Biochemist: The target is a Rieske (2Fe-2S) domain protein from Jonesia: MSLVLDTPLLSETATVCRVSDLEPGWGVAALLDWGSVALFRTVTGEVFAVDHRCACCGASVVARGIVGDRLVAGVRVPTVACPLHKHVFRLDTGECLTGAPAALPTVTVSVDGDDITIHRPSSV

The starting binder is: MPEITPETFYAILNKKEKKNKEAILKLALKLIKENPGSPEMIVLELIRKLNGGSATIAIPRRNIDAAWEAIKALVKAYEEEKKKQ

Structural biologist: Every structure and outcome here comes from prediction, with no affinity measured.

Biochemist: The first round makes G37A, L44P and A55D in the binder. Leu44, in helix 3, rests against target Ala29 and Leu31, while loop residues Gly37 and Ala55 graze target Val61 and Leu31, respectively. Is the predicted association less stable?

Structural biologist: Yes, far less, and no reliable bound structure emerges. Proline probably disrupts the helix, though the other substitutions may contribute.

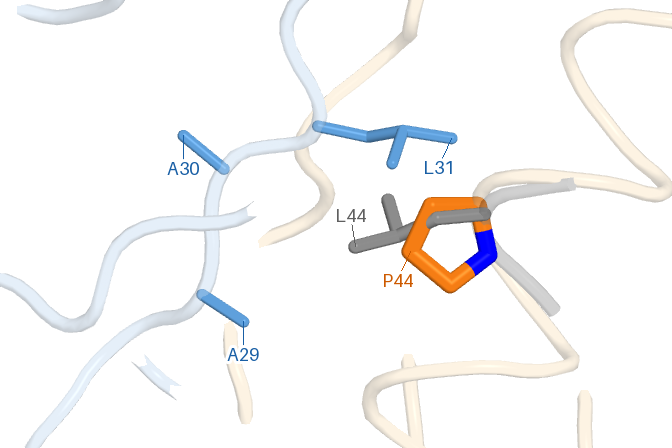
L44P, overlaid on the parent pose near target Ala29 and Leu31, with the old side chain gray, the new one orange and target residues blue. The close-ups each come from a single predicted structure, whose polar contacts are dashed; the text counts only contacts that most of the models share.

Biochemist: Take E3F and R61A. Glu3, in a loop, has no lasting target contact. Arg61, in helix 4, touches target Trp26 and Arg64 and hydrogen-bonds to the Ala63 backbone. Does predicted binding go down?

Structural biologist: No, it goes up, and this becomes the parent sequence. Phe3 lies against target Cys17, Asp21 and Val28. Ala61 nestles against target Gly27, Ala63 and Arg64, and binder residues 61 and 59 gain backbone hydrogen bonds to Gly27 and Ala29. Added hydrophobic contact and relief of arginine–arginine repulsion could both help.

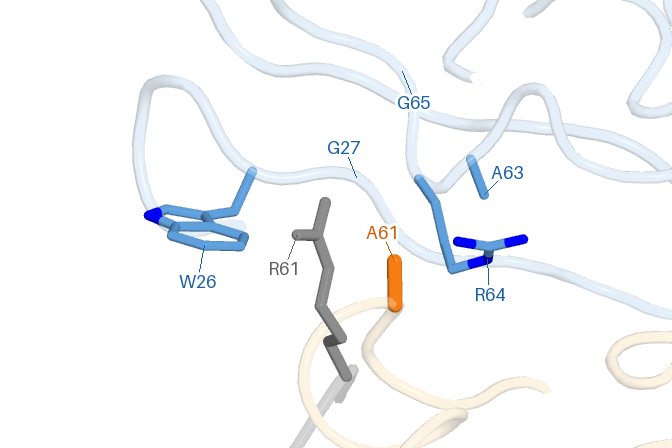
R61A beside target Trp26, Gly27, Ala63 and Arg64.

Biochemist: What about E45I, A58K and A61N? Glu45 in helix 3 touches target Leu31, Ala58 in the strand touches target Ala30, and Ala61 sits against target Gly27, Ala63 and Arg64. Is modelled binding worse or better?

Structural biologist: Much worse, with no dependable placement of the binder. Larger residues may crowd either alanine site, but that is conjecture.

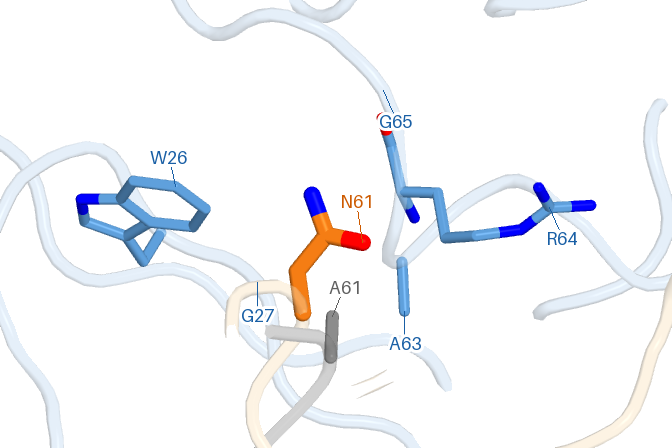
A61N beside target Gly27, Ala63 and Arg64.

Biochemist: Consider E40L, R48Y and T56L. In helix 3, Glu40 touches target His52 and forms a salt bridge with Arg64, while Arg48 contacts target Leu31 and hydrogen-bonds to the Leu32 backbone. Loop residue Thr56 brushes target Ala14, Val16, Leu31 and Leu32. What is the predicted verdict?

Structural biologist: Strongly unfavourable, and the binding mode becomes uncertain. Leucine cannot form the salt bridge, and tyrosine may miss the backbone bond, so the cost could be shared.

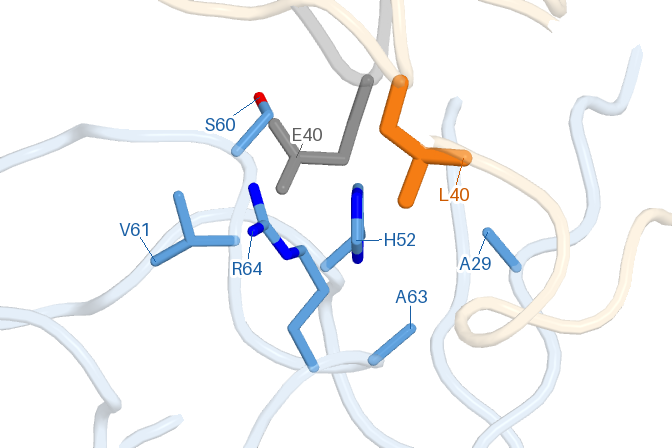
E40L near target His52, Ser60 and Arg64.

Biochemist: L44I changes the side chain against target Ala29 and Leu31, and A61K the one beside target Gly27, Ala63 and Arg64. Do they destabilize the modelled complex?

Structural biologist: Yes, greatly, leaving no trustworthy arrangement. Lysine plausibly restores bulk and positive charge beside target Arg64, and beta-branched isoleucine suits a helix less well than leucine.

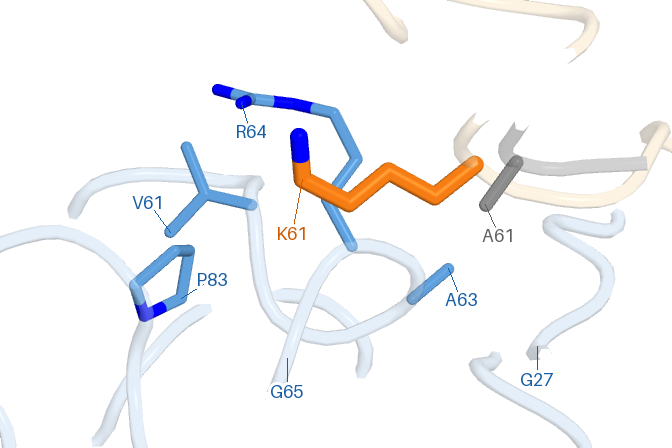
A61K, overlaid on the parent pose near target Gly27, Ala63 and Arg64.

Biochemist: F3L alters the contact with target Cys17, Asp21 and Val28, and E40R replaces the acid paired with target Arg64. Is binding expected to fall?

Structural biologist: Yes, steeply. Leu3 keeps the same partners, but Arg40 leaves target His52 and lies against Val61 and Arg64. Turning a salt bridge into repulsion is the likelier cause.

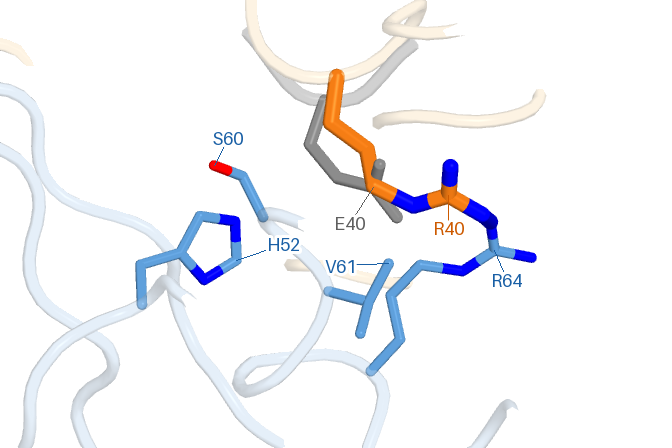
E40R near target His52, Val61 and Arg64.

Biochemist: Now P2S and E40D. Pro2, in the N-terminal loop, touches target Val16, and Glu40 meets target His52 and Arg64. Better or worse in the prediction?

Structural biologist: Better, and both enter the parent sequence. Asp40 keeps the salt bridge and adds a hydrogen bond to target His52. Ser2 only skims target Thr15 and Val16, while binder Thr56 settles against Val16. The shorter acid seems well placed to serve both partners, although its effect isn't isolated.

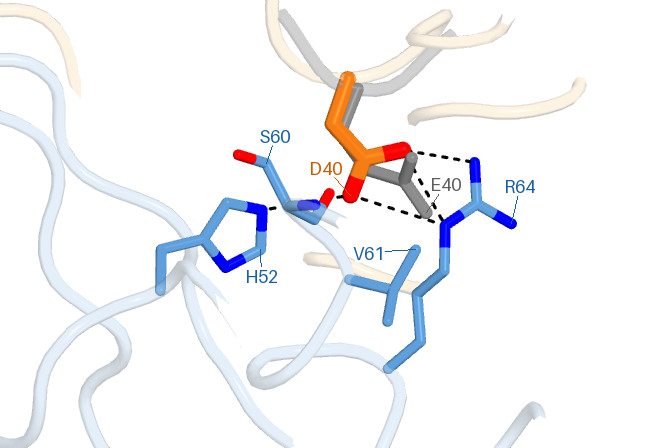
E40D near target His52 and Arg64.

Biochemist: How do the predictions judge I57V, I59V and I64M? Strand residues Ile57 and Ile59 make backbone hydrogen bonds to target Leu31 and Ala29, respectively. Ile64, in helix 4, lightly touches target Ala29 and Arg64.

Structural biologist: Neutral; predicted binding is about level, so the parent sequence stays. Both valines keep the backbone bonds, Met64 leans on target Arg64, and binder Met1 reaches target Thr15 and Val16. Valine, also hydrophobic and beta-branched, presumably supports the strand much as isoleucine does.

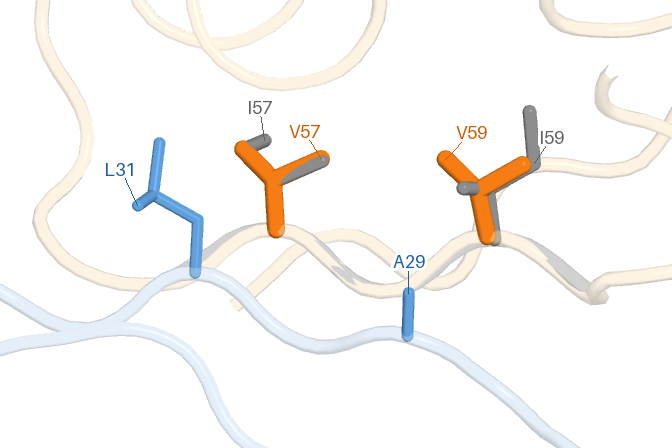
I57V and I59V alongside target Ala29 and Leu31.

Biochemist: I57T changes the residue backbone-paired with target Leu31, and I64F the one grazing target Ala29 and Arg64. Is the computed association less stable?

Structural biologist: Yes, it is. Thr57 keeps its backbone bond and Phe64 presses against target Ala29 and Arg64, but binder Asp40 loses target His52. The ring may nudge Asp40 aside, or polar threonine may support the strand poorly.

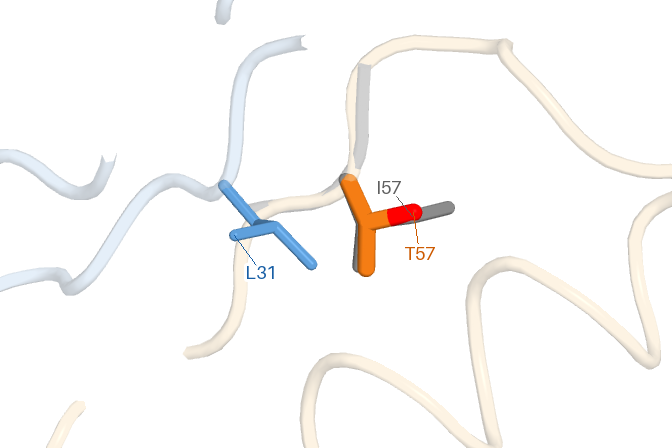
I57T alongside target Leu31.

Biochemist: Then S2M and I59K. Ser2 skims target Thr15 and Val16, and Ile59 pairs with the target's Ala29 backbone. Does modelled binding drop?

Structural biologist: Yes, sharply, and the binder shifts. Met2 has no lasting contact. Lys59 forms a salt bridge with target Glu23 and touches Trp26 and Val28, but loses the Ala29 bond. Binder Phe3 also loses target Cys17, and Asp40 loses His52. The new ion pair apparently cannot repay those losses.

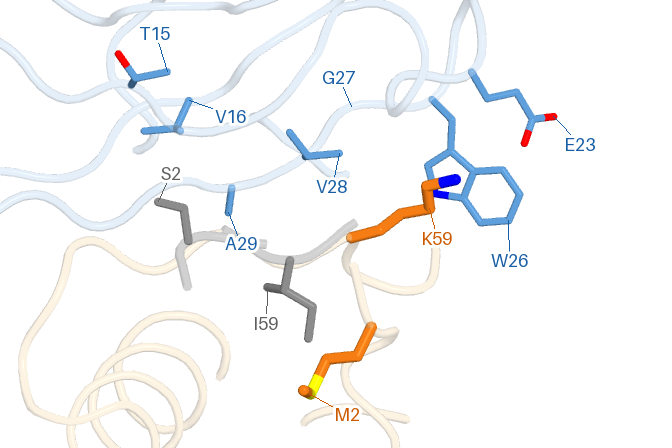
I59K and S2M with target Thr15, Val16, Glu23, Trp26, Val28 and Ala29.

Biochemist: Suppose S2M, beside target Thr15 and Val16, comes with L44A, against target Ala29 and Leu31. Is predicted binding better or worse?

Structural biologist: Far worse. Met2 again finds no stable partner, and Ala44 reaches only target Leu31. Binder Ala58 loses target Ala30, and Asp40 fits less closely against target Arg64. Alanine probably leaves a hydrophobic gap, though S2M could share the blame.

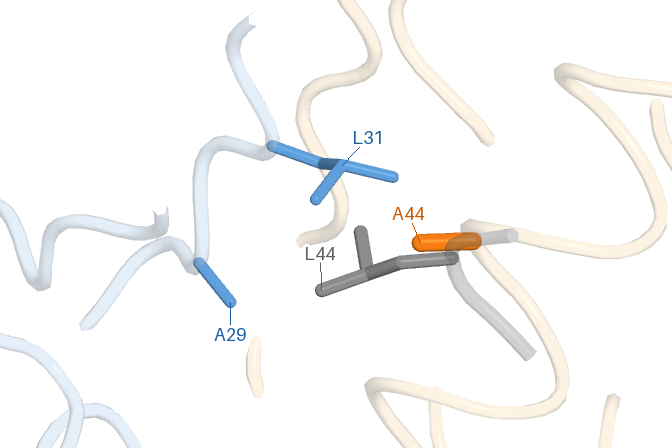
L44A near target Ala29 and Leu31.

Biochemist: Pro39, in helix 3, just brushes target Arg64, while Ala61 touches target Ala63 and Arg64 and bonds to the Gly27 backbone. What is the computed verdict on P39E with A61Q?

Structural biologist: Very unfavourable. Glu39 makes no lasting contact, Gln61 keeps alanine's partners, and binder Asp40 sits less snugly against target His52. These modest changes don't explain so large a decline.

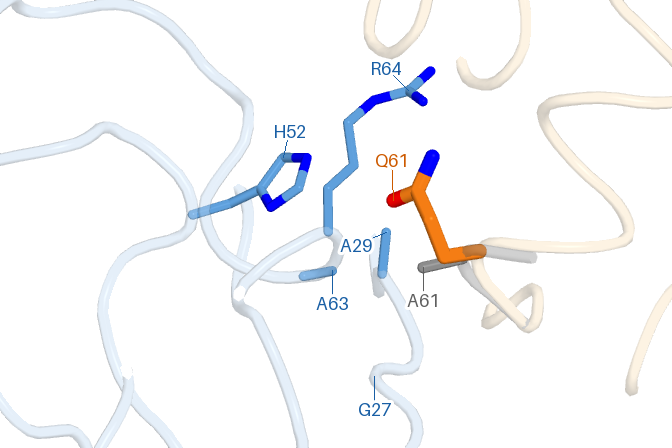
A61Q near target Gly27, Ala63 and Arg64.

Biochemist: Take F3H, D40L and I57K. Phe3 covers target Cys17, Asp21 and Val28, Asp40 bonds with target His52 and Arg64, and Ile57 pairs with target Leu31. Is the modelled association weakened?

Structural biologist: Yes, severely. His3 leaves its patch, and Leu40 touches only target Ala29. Lys57 keeps its backbone bond and reaches target Val16, but binder Arg48 loses its bond to target Leu32. Giving up hydrophobic and polar anchors together probably accounts for it.

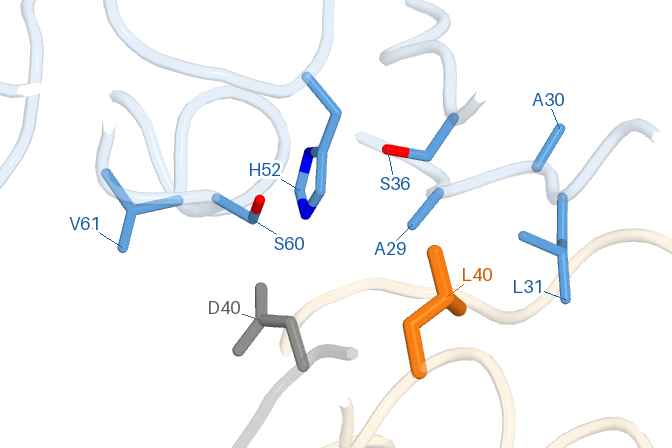
D40L near target Ala29, His52 and Ser60.

Biochemist: D40Q changes the partner of target His52 and Arg64, while I57M and I59E change the strand paired with target Leu31 and Ala29. Does expected binding go down?

Structural biologist: Yes, a long way, and no credible complex is predicted. Glutamine lacks the charge for a salt bridge, and losing both beta-branched residues may loosen the strand.

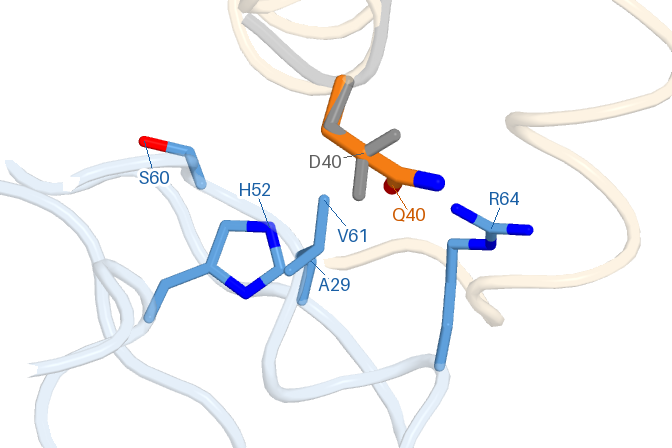
D40Q near target His52 and Arg64.

Biochemist: What about L27A, L46F and T56H? Leu27 in helix 2 and Leu46 in helix 3 have no steady contact with the target. Thr56 touches target Ala14, Val16 and Leu32. Worse or better, as modelled?

Structural biologist: Better, and all three join the parent sequence. His56 keeps those neighbours and hydrogen-bonds to the target's Thr15 backbone. Binder Met1 gains target Val16 and Cys17, and Asp40 gains Ser60. A ring that both covers surface and donates a hydrogen bond plausibly helps, though Ala27 and Phe46, still off the interface, could act indirectly.

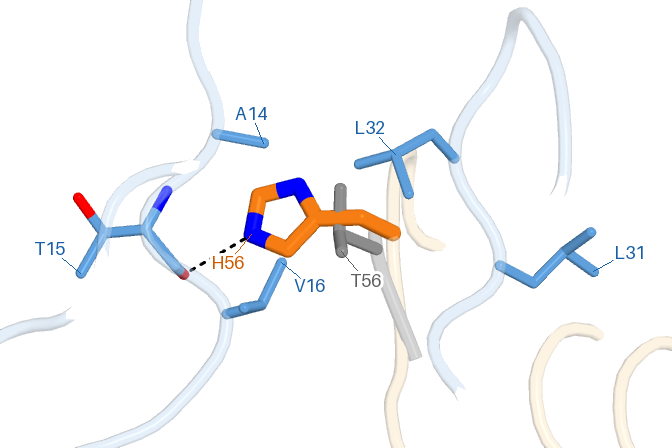
T56H among target Ala14, Thr15, Val16 and Leu32.

Biochemist: Arg48 touches target Leu31 and bonds to the Leu32 backbone, and Ile59 pairs with target Ala29. How do R48F and I59Y fare in the prediction?

Structural biologist: Unfavourably; modelled binding goes down. Tyr59 keeps its backbone bond and Phe48 still touches target Leu31, but its side chain cannot hydrogen-bond to Leu32. Binder Ala55 loses its backbone bond to target Asp33, and Phe3 loses Cys17. Arginine may help fasten this end of the strand pairing.

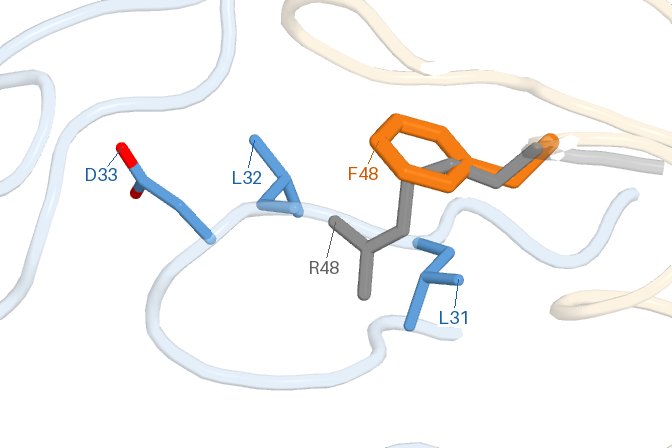
R48F near target Leu31, Leu32 and Asp33.

Biochemist: Consider M1I and A61L. Met1 lies against target Val16 and Cys17, and Ala61 against target Gly27, Ala63 and Arg64. Is the predicted association less stable?

Structural biologist: Yes, much less. Ile1 loses contact. Leu61 keeps the Gly27 backbone bond but now touches target Trp26 and Arg64, while binder Arg62 loses Trp26 and binder Ile64 loses target Arg64. Leucine may wedge helix 4 away, although M1I could matter too.

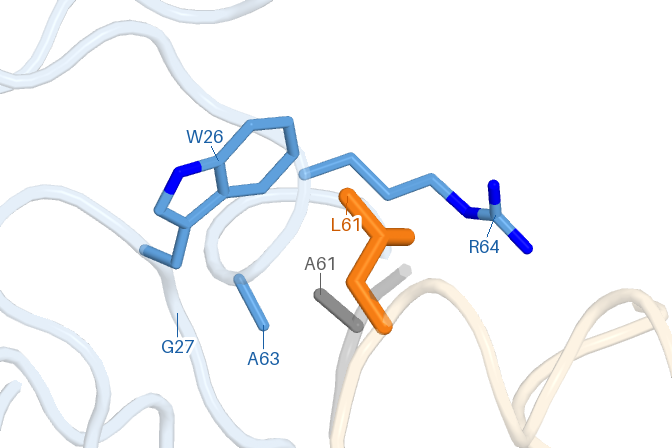
A61L near target Trp26, Gly27, Ala63 and Arg64.

Biochemist: Which design comes out best overall?

Structural biologist: The one carrying P2S, E3F, L27A, E40D, L46F, T56H and R61A, predicted to bind far better than the start, with a confidently modelled interface: MSFITPETFYAILNKKEKKNKEAILKAALKLIKENPGSPDMIVLEFIRKLNGGSAHIAIPARNIDAAWEAIKALVKAYEEEKKKQ

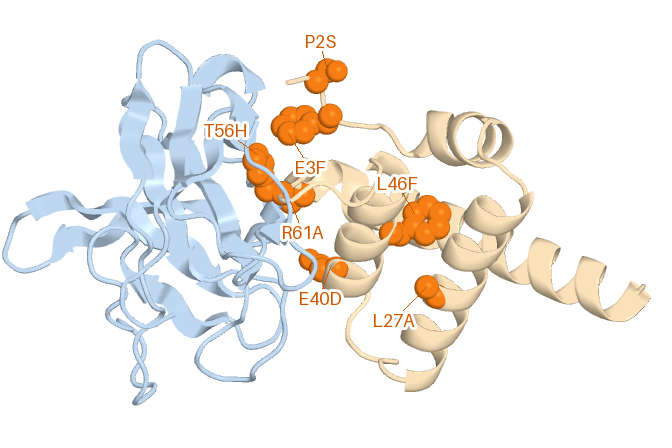
The final complex, with the target pale blue, the binder pale orange and side chains that differ from the start as orange spheres.

Biochemist: What does this target want from a binder?

Structural biologist: The predictions favor backbone pairing from binder residues 55, 57, 59 and 61 to target Asp33, Leu31, Ala29 and Gly27, with isoleucine or valine at 57 and 59. They favor hydrophobic cover from Leu44 over target Ala29 and Leu31, and from Met1 and Phe3 around target Cys17.

Polar anchors complete the modelled interface. An acid at 40, preferably aspartate, serves target His52 and Arg64, and binder Asp65 also pairs with that arginine. Binder Arg62 pairs with target Glu23, while Arg48 and His56 bond to the target backbone. Position 61 does best small, as alanine.

The predictions argue against positive charge or bulk beside target Arg64, removing the acid at 40, charged residues in the strand, and replacing Leu44 with proline, isoleucine or alanine. Since every round combines substitutions, each single-position preference remains an inference.